Editing a minibinder against a YhcH/YjgK/YiaL family protein

Our target is a YhcH/YjgK/YiaL family protein from Desulfovibrionales.

Here is its sequence: MILDALANWQLYSTRPAWKQAFAWLQTITPETALGEHAIAGEGLRERDIYAILFDFETKNLLDTTLEAHRVYADIHVPLPAPMGGPEVQARFALEELDEKEPYAAAKDATFFLHPERFNALFTLHPGQFALYLPTDAHLSQCKTTPAPQSLRKVVVKVRAELLLP

And here is the starting minibinder: MDFSGVFLSPLVLVLYFLLLEKGFSEDEARELVRRADEVAIESDDMVEAFKSVYRDAAGLDDEEARDEFERRLERRLRR

The two are predicted to dock like this:
């Protein structure tokens, strides 16, 4: 798991997939279409990297989905105001959690019950990114205030084998 | 203890697990947490909003609810 400023992305890897993910992230504008975006690059296969740009309504912590992936790593990047804003996220080791639903290959996700202890609960702000590897169970889209907000973010999906040693 | 500036998420967790301990189902506890969010929207004091929902749901007086809720909240904030 990494949580850092977008500007610091170069500190963590020189791998082509990492560079291409962050190069694409720099192309996002207010006019970028919602939905899936294929991210191409030299030496990359179809769906090695793709992004999902979407709107969500922030939700109560207990209404969030707690999940982990097996094939893809996640890079979460909130858009700035007025379209986006901060959200609460949390990270867990897989060993801390009880399964709610087993791994579903169609979704690339295992779903977990919310635990009693939250050791890594934080706010992800515009100008930051969070990386979740397959060993990082996580929840997101959690509201920072009692009133729900409509926010925009992008999640870049990178085949984890392209980021791991 | 002064709980001014407490974030929303610790309040959600305290309320939820106290309600489960009182014998509420997960669904009932989640719905009461959502009600506490609604009360907190109308209030300048999120801590009081969450305590009041706990007090009413658990059938406690003000002192009992304060003691139980604030003891649990203090314990979470020390982590």
């Amino acid at each position: 798991m990494i949580l850092d400023a977008l500007a610091n992305w170069q500190l963590y890897s020189t791998r082509p997939a990492w560079k291409q993910a962050f190069a694409w992230l720099q192309t996002i504008t207010p006019e970028t279409a919602l939905g899936e975006h294929a991210i191409a690059g030299e030496g990359l296969r179809e769906r090695d990297i793709y992004a999902i740009l979407f709107d969500f309504e922030t939700k109560n912590l207990l209404d969030t989905t707690l999940e982990a992936h097996r094939v893809y790593a996640d890079i979460h990047v909130p858009l700035p105001a007025p379209m986006g804003g901060p959200e609460v996220q949390a990270r867990f080791a897989l060993e801390e959690l009880d399964e709610k639903e087993p791994y579903a290959a169609a979704k690339d996700a295992t779903f977990f019950l919310h635990p009693e202890r939250f050791n890594a609960l934080f706010t992800l702000h515009p100008g930051q990114f969070a990386l979740y590897l397959p060993t990082d169970a996580h929840l997101s889209q959690c509201k920072t205030t009692p009133a729900p907000q409509s926010l925009r973010k992008v999640v870049v999906k990178v085949r984890a084998e392209l980021l791991l040693p | 203890m002064d709980f001014s500036g407490v974030f929303l998420s610790p309040l959600v967790l305290v309320l939820y697990f106290l309600l489960l301990e009182k014998g509420f189902s997960e669904d009932e506890a989640r719905e009461l947490v959502r009600r506490a969010d609604e009360v907190a929207i109308e209030s300048d004091d999120m801590v009081e909003a969450f305590k009041s929902v706990y007090r009413d749901a658990a059938g406690l007086d003000d002192e009992e609810a304060r003691d139980e809720f604030e003891r649990r909240l203090e314990r979470r904030l020390r982590r």

Every structure and binding effect we discuss is inferred by computation, not observed in an experiment.

We begin with R30S and R34N, both in the binder's second helix, and predicted affinity decreases. R30 had a hydrogen bond to the backbone of target L62, and R34 a salt bridge with target D63. Shorter, neutral side chains would plausibly give up both, although this variant cannot be placed reliably on the target. We keep the starting design.

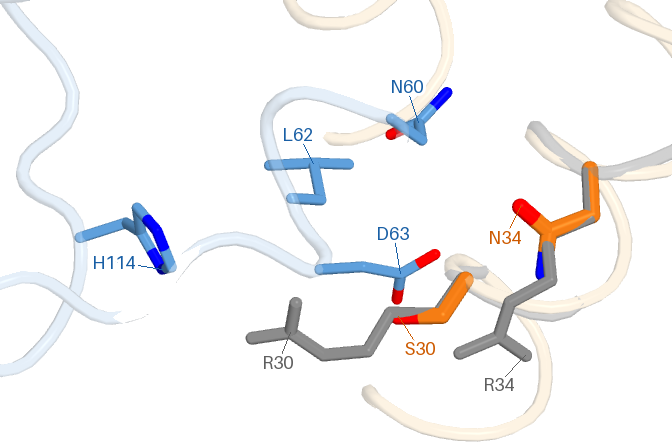
R30S and R34N laid onto the earlier pose, with old side chains gray, new ones orange, and target N60, L62, D63 and H114 blue. These views use one predicted model apiece and draw its polar contacts as dashes; the text follows the consensus of the predictions, so the two can differ.

Further along that helix, D37S with A40M gives lower predicted affinity too. D37 had a hydrogen bond to target N60 and a salt bridge with target K143, while A40 rested against target P146. Serine removes the charge and methionine may crowd the proline, but without a dependable pose these remain guesses.

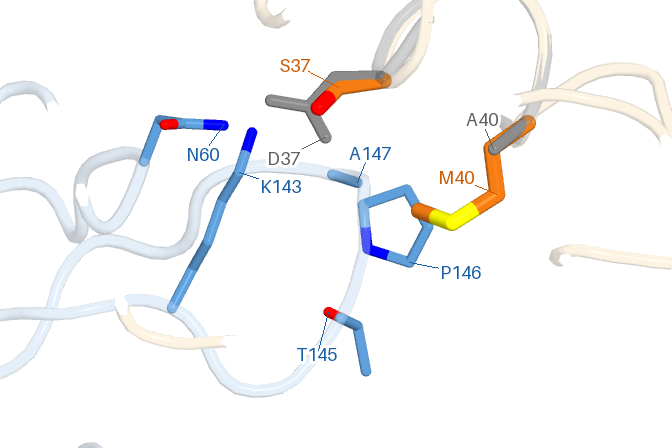
D37S and A40M laid onto the earlier pose, near target N60, K143 and P146.

Step three pairs R30S with E68R, and predicted affinity is essentially unchanged, so neither is kept. Binder E68, in the fourth helix, had no lasting target contact, and the new pose is again uncertain. The result hints that R34N was the costlier edit in step one, unless E68R is compensating here.

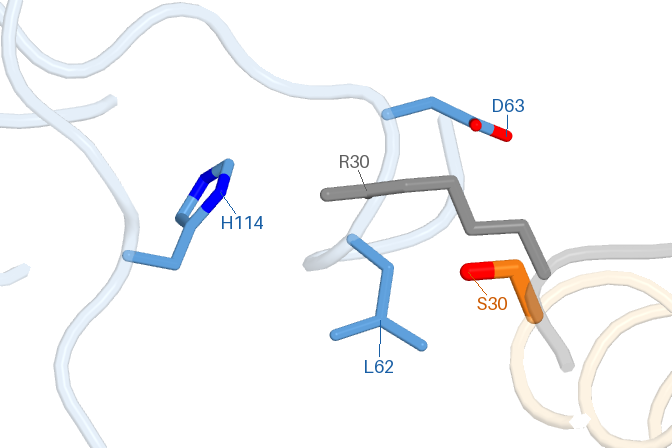
R30S with target L62, D63 and H114.

Now take V12H in the first helix and V33T in the second. Predicted affinity stays about level. Both valines lay against target L62, whereas both replacements hydrogen-bond to target N60. Polar contacts seem to replace hydrophobic ones at roughly even value, though a new salt bridge from binder R72 to target E116 complicates the comparison. The starting design stays.

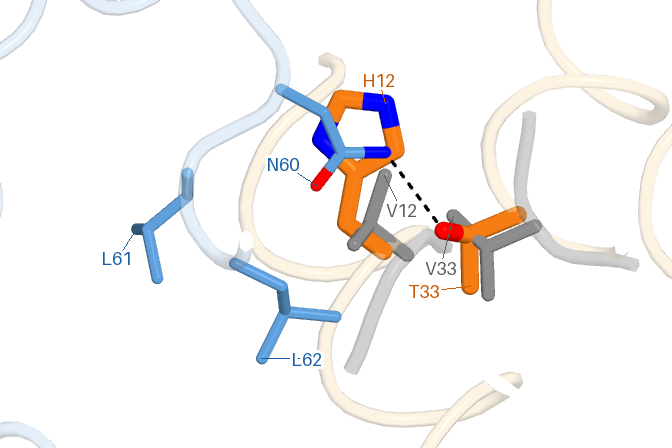
V12H and V33T beside target N60, L61 and L62.

With Y16H and F17Y, neighbors in the first helix, predicted affinity increases. H16 sits against target L62, as the tyrosine did. Y17 keeps the contact with target E116 and adds a hydrogen bond to the backbone of target P115. Its hydroxyl group is a plausible source of the gain, but we cannot separate the two edits. Both go into the best design so far.

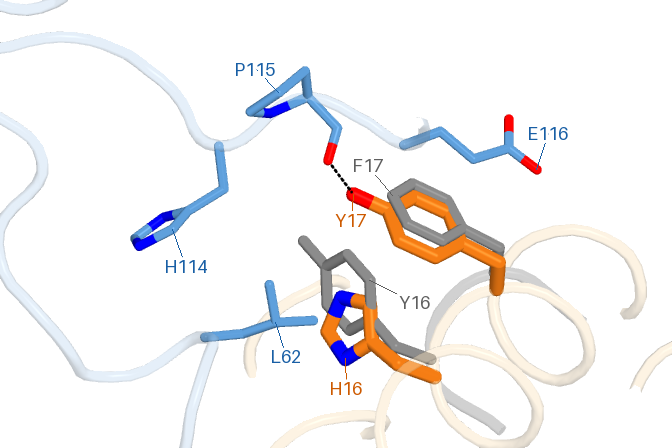
Y16H and F17Y with target L62, P115 and E116.

On that background come P10E in the first helix and R30K in the second, and predicted affinity is higher again. K30 preserves the hydrogen bond to the backbone of target L62 and also leans on that leucine, while losing the salt bridge that R30 made to target D63 in the previous design. E10 just grazes target L121, where proline had no stable contact, so any benefit there might come from the helix's own shape. We carry both forward.

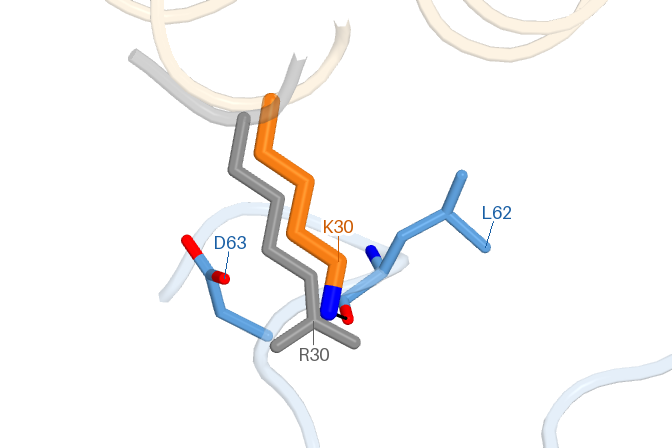
R30K next to target L62 and D63.

Step seven puts E10K, V12L and L13H into the first helix. Predicted affinity decreases. K10 and L12 make contact with target L121 and N60, respectively. L13, however, had nestled among the target's L61, L62 and F118, and histidine keeps only F118 of these as it turns to hydrogen-bond with the backbone of target E116. Less cover for that hydrophobic patch may be the cost, as may binder K30 losing hold of target L62.

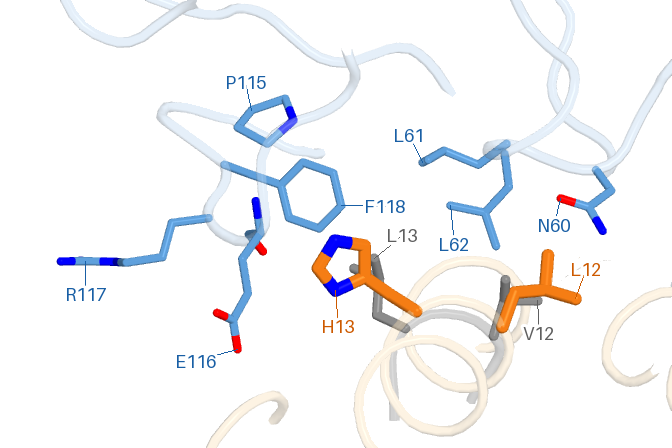
V12L and L13H among target N60, L61, L62, E116 and F118.

What about S9Y and Y17H, in the same helix? Predicted affinity is lower. Where serine touched target L121, tyrosine reaches a much broader patch and hydrogen-bonds to the backbones of target K59 and K143. H17 adds a bond to the backbone of target E116. But the binder shifts, with its L8 leaving target K143 and its L13 leaving target L61. The extra contacts may come at the price of a poorer overall fit.

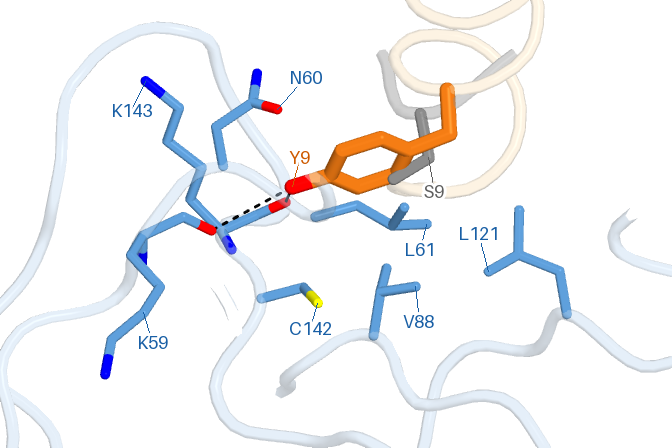
S9Y with target K59, L61, V88, L121 and K143.

L13A together with Y17I leaves predicted affinity about where it was. Alanine only brushes the hydrophobic patch, and position 17 moves from target E116 to R117. Meanwhile binder V12 settles against target L61 and L62, and binder H16 bonds to the backbone of target E116. The neighbors may be making up for the missing leucine. We take neither edit forward.

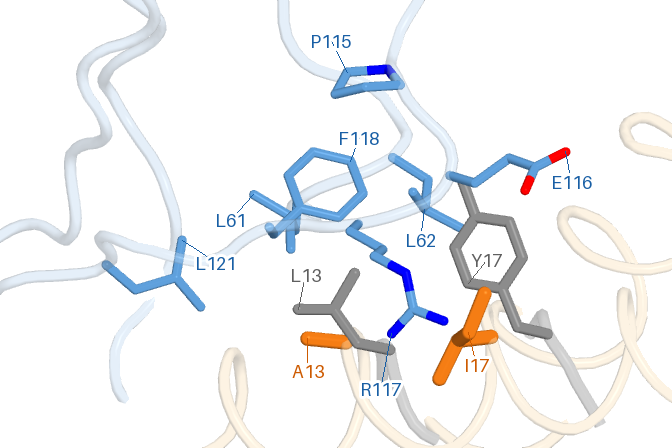
L13A and Y17I near target L61, E116, R117 and F118.

Step ten combines Y17F with A40R and I41Y in the second helix, and predicted affinity decreases sharply. Y17 lay against target E116, A40 against target P146, and I41 against target P146 and A147. No trustworthy pose emerges for the variant. Two bulkier residues may be too much for that target loop, though the lost hydroxyl at 17 could also matter.

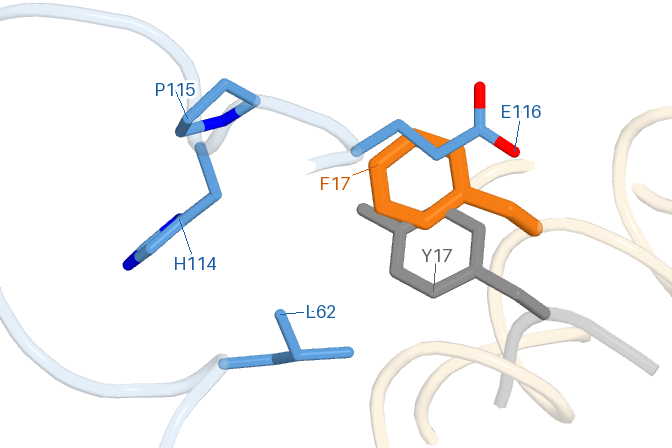
Y17F beside target H114, P115 and E116.

For R34N with A40I, predicted affinity is much lower. Asparagine cannot reproduce the arginine's salt bridge with target D63, and branched isoleucine needs more room than alanine had to find beside target P146. Either could hurt, and the placement is too uncertain to tell us which.

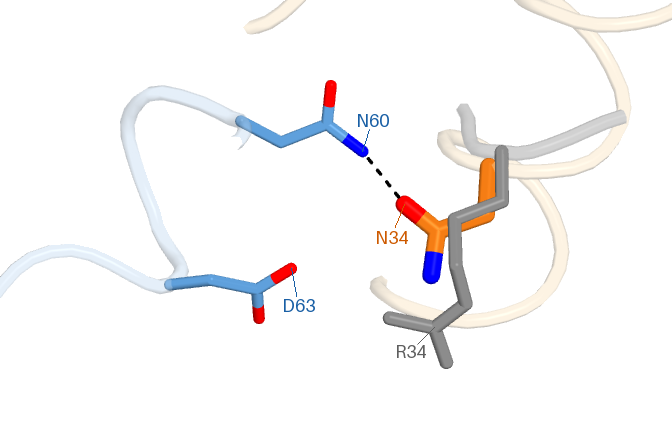
R34N with target N60 and D63.

Next we have Y17R and A40H, which bring a large decrease in predicted affinity. You might expect arginine to suit target E116, the acid that the tyrosine ring rested on, but we have no reliable pose to show such a pairing. All four variants that enlarge A40 have now fared worse. That suggests tight space at target P146, although each also carried other edits.

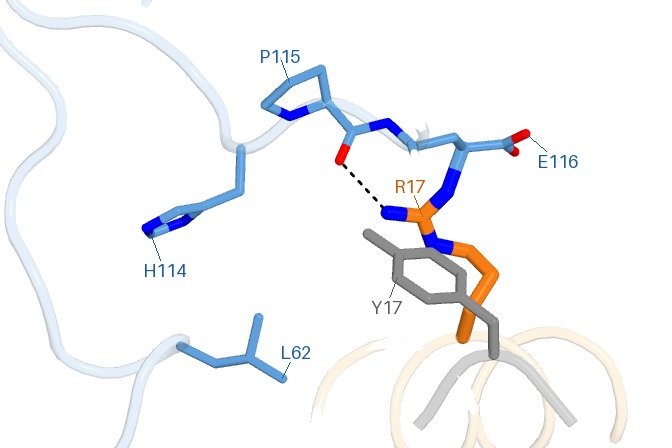
Y17R near target H114, P115 and E116.

Step thirteen makes K30I and I41L in the second helix. Predicted affinity is far lower. L41 touches target P146 and A147 just as isoleucine did, but binder L8 and D37 both lose contact with that proline. I30 gives up the lysine's packing and hydrogen bond at target L62 and merely skims target D63. The damage could lie at either site.

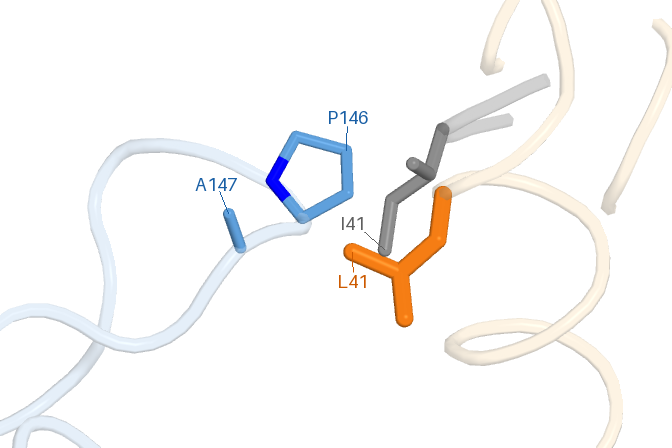
I41L against target P146 and A147.

With V33I in the second helix and R76K in the fourth, predicted affinity decreases. Position 33 hardly reaches target N60 before or after, and position 76 loses only a faint touch on target F118. Those contacts explain little. One possible indirect cause is that binder K30 loses its hydrogen bond to the backbone of target L62.

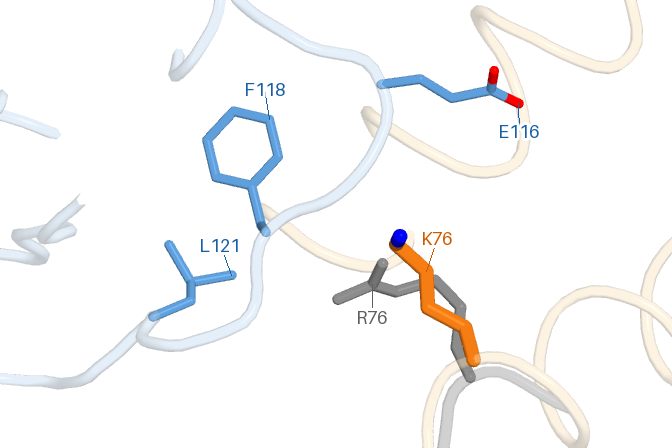
R76K with target E116, F118 and L121.

Then come F7Y, in the loop before the first helix, L13R and V33L. Predicted affinity decreases steeply, and the pose is unresolved. F7 and V33 had only glancing contacts, with target T123 and N60 respectively. Suspicion therefore falls on L13R, which would bring a charge to the target's hydrophobic L61, L62 and F118. The best design so far is still the one from step six.

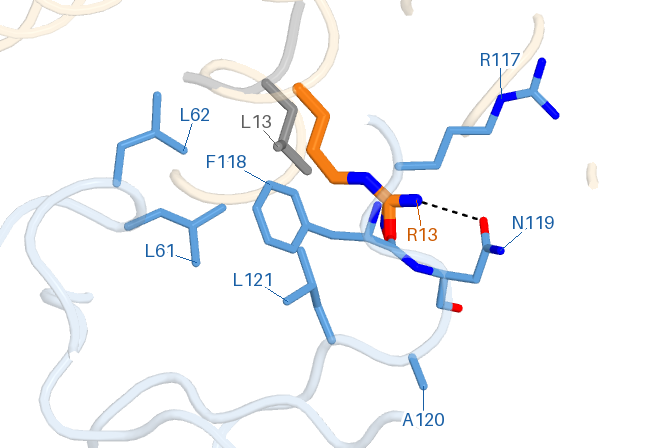
L13R among target L61, L62, F118 and L121.

Step sixteen brings F7L in the loop, with D37E and I41E in the second helix, and predicted affinity is much higher. L7 trades a faint touch on target T123 for hydrophobic packing against target L121. E37 retains the hydrogen bond to target N60 and the salt bridge with target K143, and its longer side chain now lies against N60 instead of target P146. E41 still covers target P146 and A147, presumably with its methylene groups. Binder V12 and V33 regain target L62, while binder K30 loses its hydrogen bond there, so that bond appears dispensable. No single edit can claim the gain, and we keep all three.

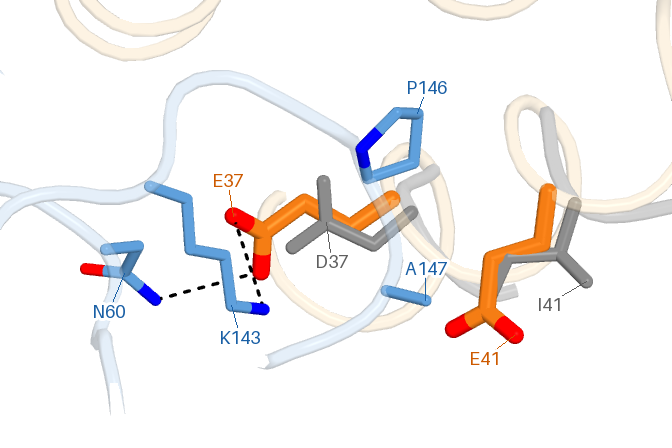
D37E and I41E with target N60, K143, P146 and A147.

That gives us the best design overall, carrying F7L, P10E, Y16H, F17Y, R30K, D37E and I41E. Its predicted affinity is much higher than that of the starting design, and its interface is modelled with confidence.

Here is its sequence: MDFSGVLLSELVLVLHYLLLEKGFSEDEAKELVRRAEEVAEESDDMVEAFKSVYRDAAGLDDEEARDEFERRLERRLRR

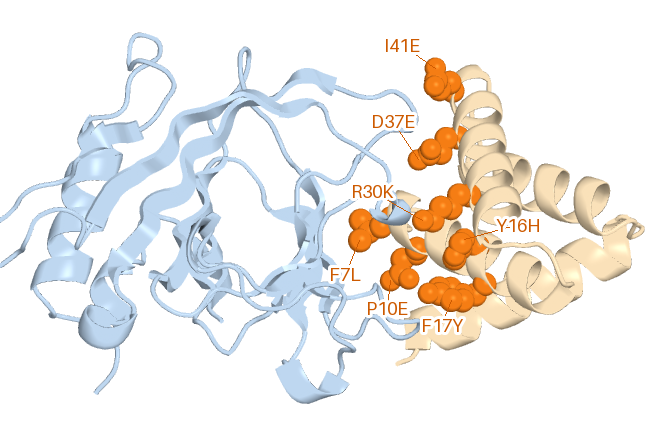
The whole final complex, with the target pale blue, the binder pale orange, and side chains that differ from the start as orange spheres.

So what does this target want from a binder? The predictions favor moderately sized, mostly nonpolar side chains over the target's L61, L62, F118 and L121. Binder L7, V12, L13 and V33 supply that cover, joined by a small S9 and by E10, H16 and K30. Along the target loop from K143 to A147, they favor binder L8, E41 and M46 for packing, with a small alanine at 40.

For polar contacts, the predictions favor an acid at binder position 37 that reaches both target N60 and K143, and a tyrosine at 17 that can bond to the backbone of target P115. Keeping binder R34 looks prudent, since both variants that replace it fare worse, although its salt bridge is absent from the final model.

They disfavor designs with more bulk at binder positions 9 or 40, histidine or arginine at 13, or isoleucine at 30, though each of those warnings rests on edits made in combination. And they favor a snug fit across these patches over simply adding contacts.